Designing an antibody Fv against a DUF3253 domain-containing protein

This site on a DUF3253 domain-containing protein poses a problem of mixed chemistry. Its helices and loops place methionines and other nonpolar groups among acidic and basic side chains, so a binder must cover greasy surface without stranding charges. The binding effects described here, like the structures, are inferred by computation and have not been observed.

Target: MTTILHSPTLDSILMVEEALQHMNYPKKTELWKALPKKMMYQTFCLIIDYLEQSGKLLMDKDGRIVWTWNPTMIKKIQKPGVKLR

Starting Fv: VH: DVQLQESGPSLVKPSQTLSLTCSVTGDSVTRNSWSWIRKFPGNRLEYMGYVGKRGWIYYNPSLKSRISITRDTSKNQYYLDLNSVTTEDTATYYCANHILKYWGQGTLVTVSA VL: DIVLTQSPATLSVTPGNSVSLSCRASQSIYFYLHWYQQKSHESPRLLIKFSDTLESGIPSRFSGSGSGTDFTLSINSVETEDFGMYFCQQALLLPHTFGGGTKLEIK

A model of the two together, with the target as the first chain:
Amino acid sequence: MTTILHSPTLDSILMVEEALQHMNYPKKTELWKALPKKMMYQTFCLIIDYLEQSGKLLMDKDGRIVWTWNPTMIKKIQKPGVKLR
Amino acid sequence: DVQLQESGPSLVKPSQTLSLTCSVTGDSVTRNSWSWIRKFPGNRLEYMGYVGKRGWIYYNPSLKSRISITRDTSKNQYYLDLNSVTTEDTATYYCANHILKYWGQGTLVTVSA
Amino acid sequence: DIVLTQSPATLSVTPGNSVSLSCRASQSIYFYLHWYQQKSHESPRLLIKFSDTLESGIPSRFSGSGSGTDFTLSINSVETEDFGMYFCQQALLLPHTFGGGTKLEIK
């Protein structure tokens, strides 16, 4: 029987979004370790991919996350050379 | 116009639970994330954790399973419980908003026999 | 955790003179550093956010600079109301961490 990977729940996506609003420029692993509730890393990566594809975050070349929902943070992040689409 | 006020006992015996309340006015406890910070004698500050606007809770790993943060949306309050305290937990405890701009006045909690 | 080291621990100054306070991070925190003032019996007061951005309502004699690991808070022409403790705080990662503080006192 083939194992089926389950989609992230809405609650788990919202938890990741909320945690990200408390950190300014984390690596994926730093954010994952700081989550209020532990989740499998594969599930976490699916959530990060979703948030990036939806335009809520950007990944820079060093694998660090920029939260784009906050206009003030977008202005400051442009100082370290992070590209915006 | 956001104001925070800590309340609770100023003296707690070792091995007991330290319990504090933060009352929030000028904002809803469900519309932001809210933090606890403490300042030890000797001016060391420690970020303890937050409760998020959706109710998710972050704990500083240094406090591990000793800490509990909860909230009551009907009273517009959030709470800190710190279990199994020792004299090393003597500190001034502050509540603050998520960006650490608005702070309560702080409450000194002494842990002593 | 990211360690912030503040120096000096105590700084004695005559009002009217200018001072600089140092904060060094154990790893790059880019510009994600905040400065706070705390006077006796008061809560911390945010002075500078994101290394160099003056918080609304803070006198212009306060300024901040630096990025990466080395940061400076400058007070031009210290006034008597400026005496107290000064803390830096990194806002890059959770848990947020604070420096040990610099006490600014009258000489």

Binder residues are marked HC (heavy chain) or LC (light chain), and unmarked residues belong to the target. Numbering runs sequentially along each chain.

1. The first candidate makes two changes in CDR-H2: HC Y50→T, where the ring packs against H22, and HC K53→D, where a backbone hydrogen bond reaches E18. This variant is predicted to bind worse than the start. No reliable pose emerges, but losing the ring or placing an acid near E18 could be responsible.

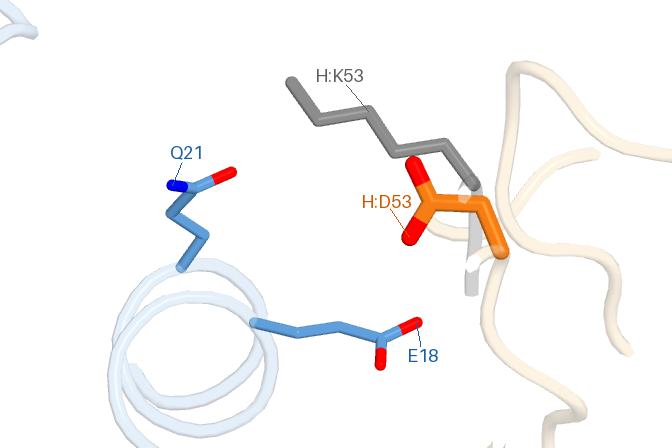
HC K53→D near target E18 and Q21, with the old side chain gray, the new one orange and target residues blue. Throughout, dashed lines are the polar contacts of just the one model drawn; some don't hold up in repeat predictions, and the text doesn't count them.

2. Next come HC S33→A and HC Y58→W. The CDR-H1 serine hydrogen-bonds to H22, and the CDR-H2 tyrosine rests on A34. As for predicted binding, it ends up about the same. Alanine all but loses H22, while tryptophan keeps the packing and adds a hydrogen bond to the A34 backbone. These effects may cancel, and the starting design stays.

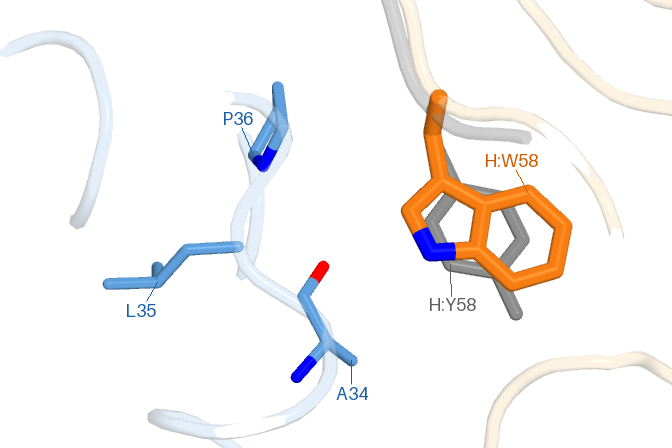
HC Y58→W with target A34, L35 and P36.

3. HC I57→L alters a residue that only grazes P36, and HC Y58→S removes the ring on A34. For this binder, modelled association is disfavored relative to the start. Without a dependable pose, the lost aromatic surface is only a suspect.

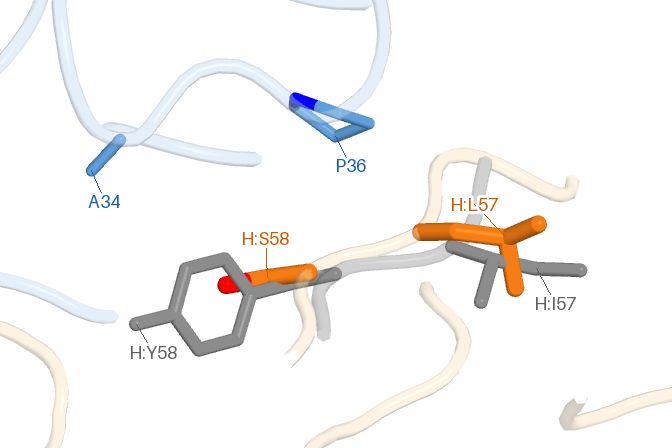
HC Y58→S and HC I57→L, laid onto the earlier pose, with target A34 and P36.

4. HC W56→L replaces a CDR-H2 ring spanning D11, M15, P36 and K37, while LC L93→V shortens a CDR-L3 side chain lying against M23, P26 and E30. After these changes, a loss in affinity is predicted. The placement is uncertain, though either smaller side chain could leave a gap.

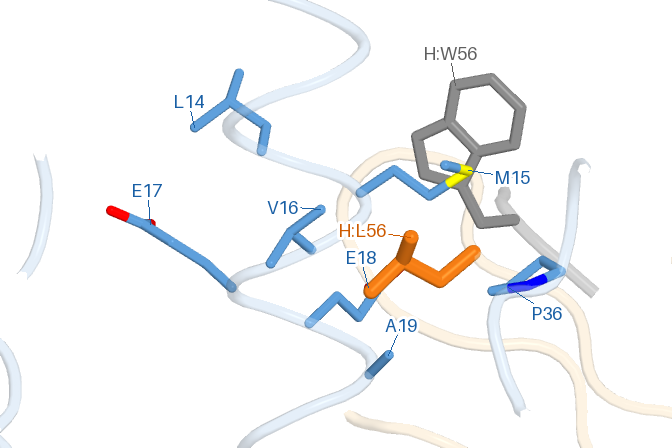
HC W56→L, laid onto the earlier pose, with target L14, M15, E18 and P36.

5. This candidate pairs LC F50→L, in CDR-L2 against K76, with LC L94→R, in CDR-L3 against H22 and M23. Here the prediction is weaker binding. No trustworthy pose shows why, but arginine may put charge where nonpolar packing suits better, and leucine may cover K76 less well.

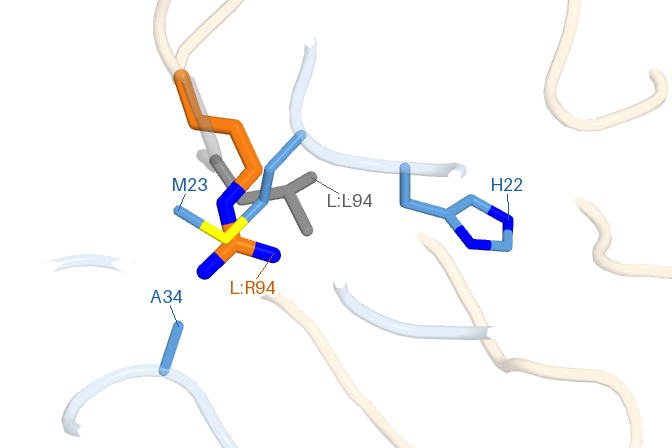
LC L94→R with target H22, M23 and A34.

6. HC W56→I revisits the ring spanning D11 to K37, and LC Y32→F removes a hydroxyl from a CDR-L1 ring on N24 and Y25. As for this pair, the binder is expected to bind about as well as before. Isoleucine holds D11, M15 and P36 but loses K37, while phenylalanine adds M73. A small loss may offset a small gain, and neither change is kept.

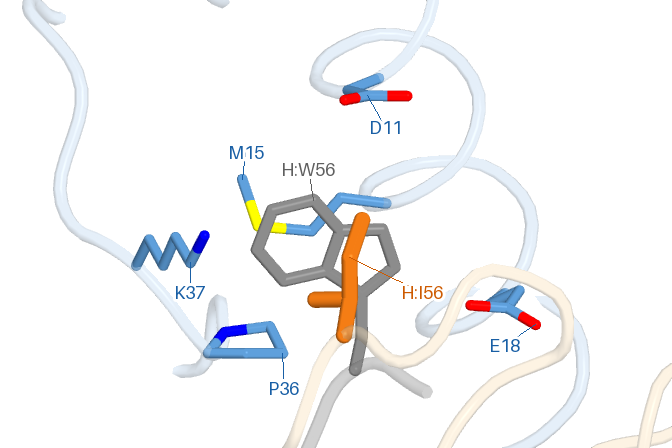
HC W56→I with target D11, M15, P36 and K37.

7. HC Y58→N and LC L94→N put amides where the binder packs on A34 and on H22 and M23, respectively. Computed association is less favorable than for the start. There is no convincing pose, but the result fits candidates 3 and 5, which also make these positions more polar.

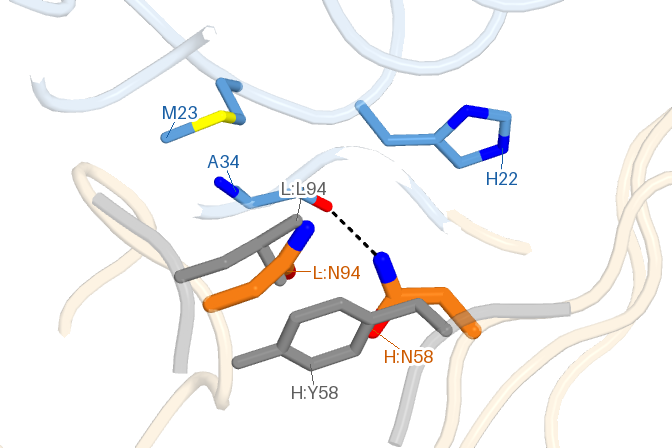
LC L94→N and HC Y58→N with target H22, M23 and A34.

8. HC R54→V changes a CDR-H2 residue that touches L14 and bonds through its backbone to E18. LC F31→D replaces a CDR-L1 ring on K76, I77 and K79. Afterward, the binder shows a predicted loss in affinity, with no settled pose. An acid might seem suited to those lysines, but it cannot replace nonpolar packing on I77. Losing the arginine may also matter.

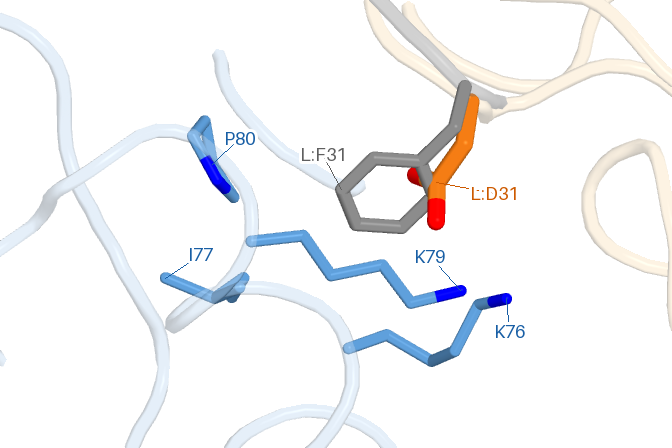
LC F31→D, laid onto the earlier pose, with target K76, I77 and K79.

9. HC S33→L and LC L94→W enlarge two residues that meet H22, the latter also touching M23. The modelled result is about the same binding, so the start is retained. Leucine packs on H22 without a hydrogen bond, and tryptophan keeps only M23. HC Y58 shifts from A34 to E18, and LC L92 loses its backbone bond to N24. The interface seems to absorb the bulk by rearranging.

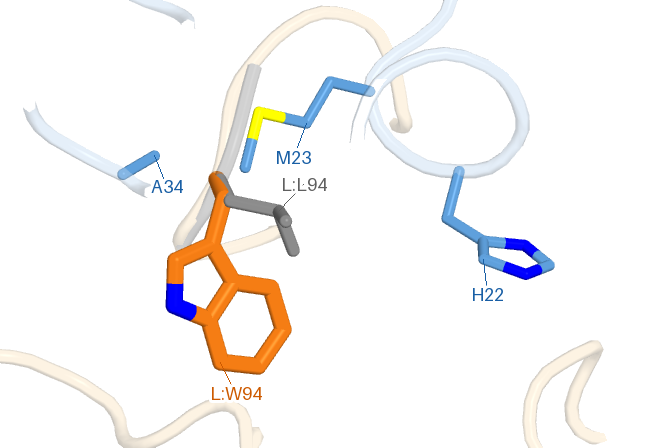
LC L94→W with target H22, M23 and A34.

10. LC Y30→F changes a CDR-L1 ring that packs on Y25 and R64 and hydrogen-bonds to R64. LC L92→H changes a CDR-L3 residue that touches Y25 and pairs backbones with N24. For this binder, predicted association is strongly favored over the start, making it the best design so far. Phenylalanine keeps the packing without the hydrogen bond. Histidine gives up Y25 in this model but adds another hydrogen bond to the N24 backbone, plausibly anchoring that loop. Elsewhere, LC L94 gains A34 and LC D52 loses its salt bridge to K76. The credit belongs to the pair, and both carry forward.

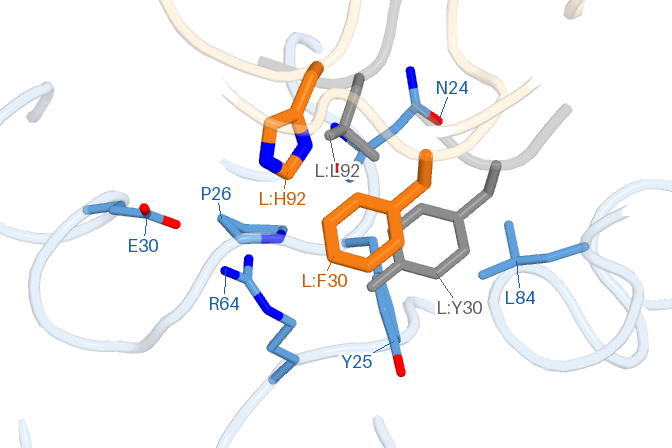
LC L92→H and LC Y30→F with target N24, Y25 and R64.

11. HC W56→I returns, at a ring that now also hydrogen-bonds to the D11 backbone. With it comes LC D52→N, at a CDR-L2 position currently without steady contact. After both, predicted affinity matches the best design so far, which stands. Isoleucine settles on L14 and M15, and asparagine remains unengaged. New HC Y50 contacts with E18 and A19 may compensate for the smaller side chain.

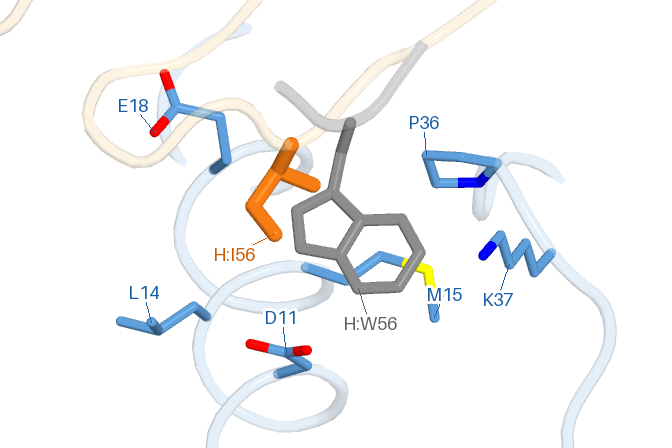
HC W56→I with target D11, L14, M15 and P36.

12. HC Y58→W, at the ring on A34, now joins LC Y32→F, at the ring on N24 and Y25. This variant is predicted to bind better and becomes the best design so far. Tryptophan hydrogen-bonds to the A34 backbone and packs on P36, phenylalanine adds M73, and the LC D52 salt bridge to K76 returns. Both changes appeared earlier in neutral pairs, so their partners may have masked a benefit, or the new background may matter.

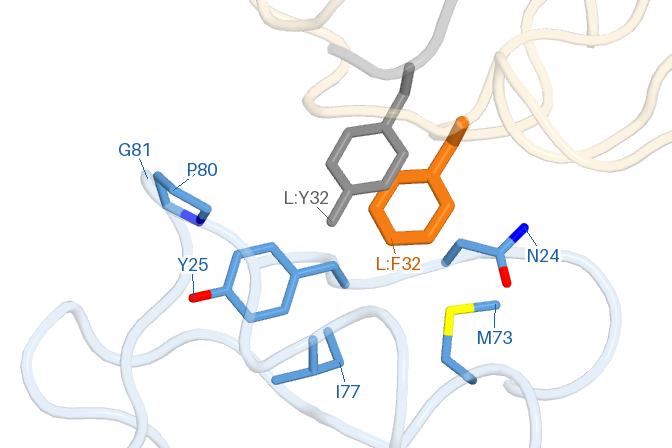
LC Y32→F with target N24, Y25 and M73.

13. HC G52→Y adds a ring where CDR-H2 just brushes E18, and LC F30→L removes the ring on Y25 and R64. As for predicted binding, it ends up far worse than in the best design so far. No credible pose is found. Tyrosine may crowd the target's helix or strain a loop that needs glycine, while leucine may fit less well than a flat ring.

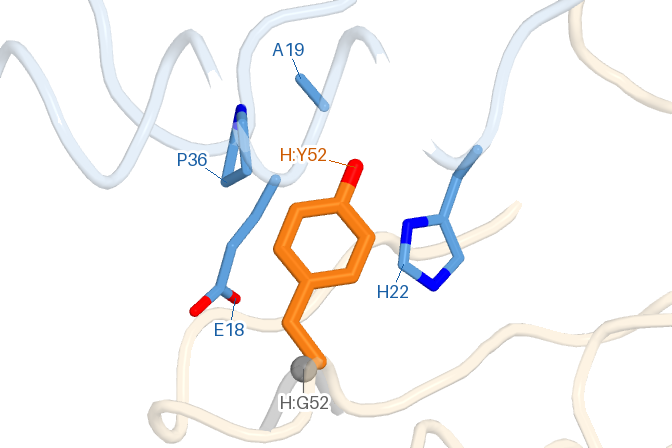
HC G52→Y with target E18, A19 and H22.

14. HC W56→I, again replacing the ring across D11, M15, P36 and K37, accompanies LC H96→K, at a CDR-L3 residue bonded to the H22 backbone. Computed association is on par with the best design so far, so neither is adopted. Isoleucine lies on L14 and M15, while lysine packs on H22 and hydrogen-bonds to it, apparently an adequate substitute.

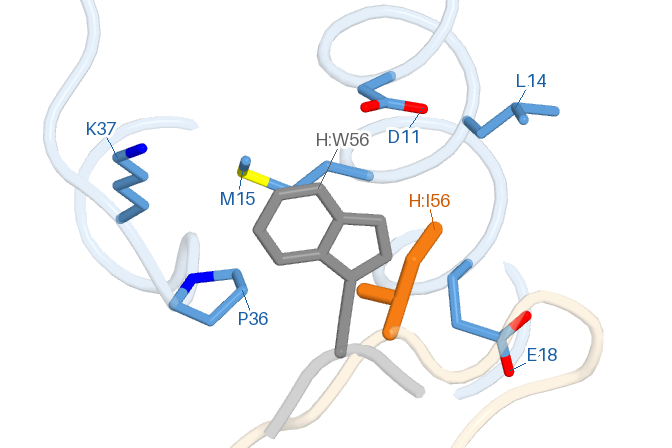
HC W56→I with target L14, M15, P36 and K37.

15. The same HC W56→I change is paired with LC H92→K, where histidine bonds to the N24 backbone and packs on Y25. After these changes, modelled affinity falls below the best design so far. Isoleucine again covers L14 and M15. Lysine keeps the backbone pairing and forms a salt bridge with E30, but loses Y25 and the extra bond to N24, and sits near positively charged R64. Since HC W56→I is tolerated in its other pairings, lysine is the likelier cause.

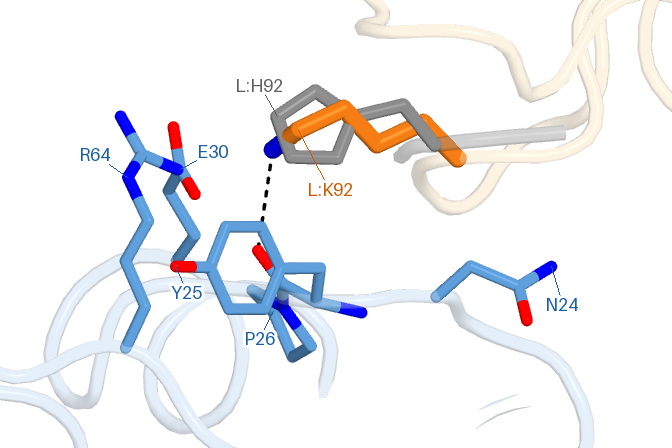
LC H92→K with target N24, Y25, E30 and R64.

The best design overall is candidate 12, carrying HC Y58→W, LC Y30→F, LC Y32→F and LC L92→H. It has a confidently modelled interface and is predicted to bind far better than the start.

Final Fv: VH: DVQLQESGPSLVKPSQTLSLTCSVTGDSVTRNSWSWIRKFPGNRLEYMGYVGKRGWIWYNPSLKSRISITRDTSKNQYYLDLNSVTTEDTATYYCANHILKYWGQGTLVTVSA VL: DIVLTQSPATLSVTPGNSVSLSCRASQSIFFFLHWYQQKSHESPRLLIKFSDTLESGIPSRFSGSGSGTDFTLSINSVETEDFGMYFCQQAHLLPHTFGGGTKLEIK

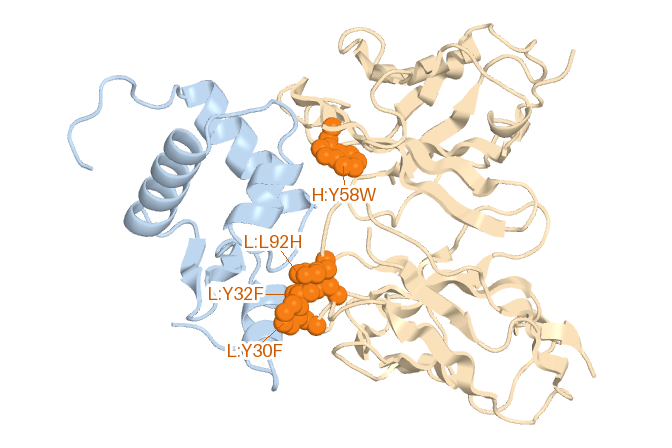
The final complex, with the target pale blue, the binder pale orange and the changed side chains as orange spheres.

The predictions favor a binder that grips the target's H22–Y25 stretch and flanks it with rings. LC H92 supplies hydrogen bonds to the N24 backbone, LC F30 covers Y25 and R64, and LC F32 reaches M73. HC W58 suits A34 and P36, while leucines at LC 93 and 94 cover M23. The best model also keeps aromatics at HC 50, LC 31 and LC 50, and glycine at HC 52. There is latitude for isoleucine at HC 56, lysine at LC 96 and other small or nonpolar residues at HC 33.

Because every change comes in a pair, the cautions are provisional. The predictions argue against small polar residues at HC 58, polar or charged ones at LC 94, bulk at HC 52, acids at HC 53 or LC 31, and positive charge at LC 92, close to the target's R64.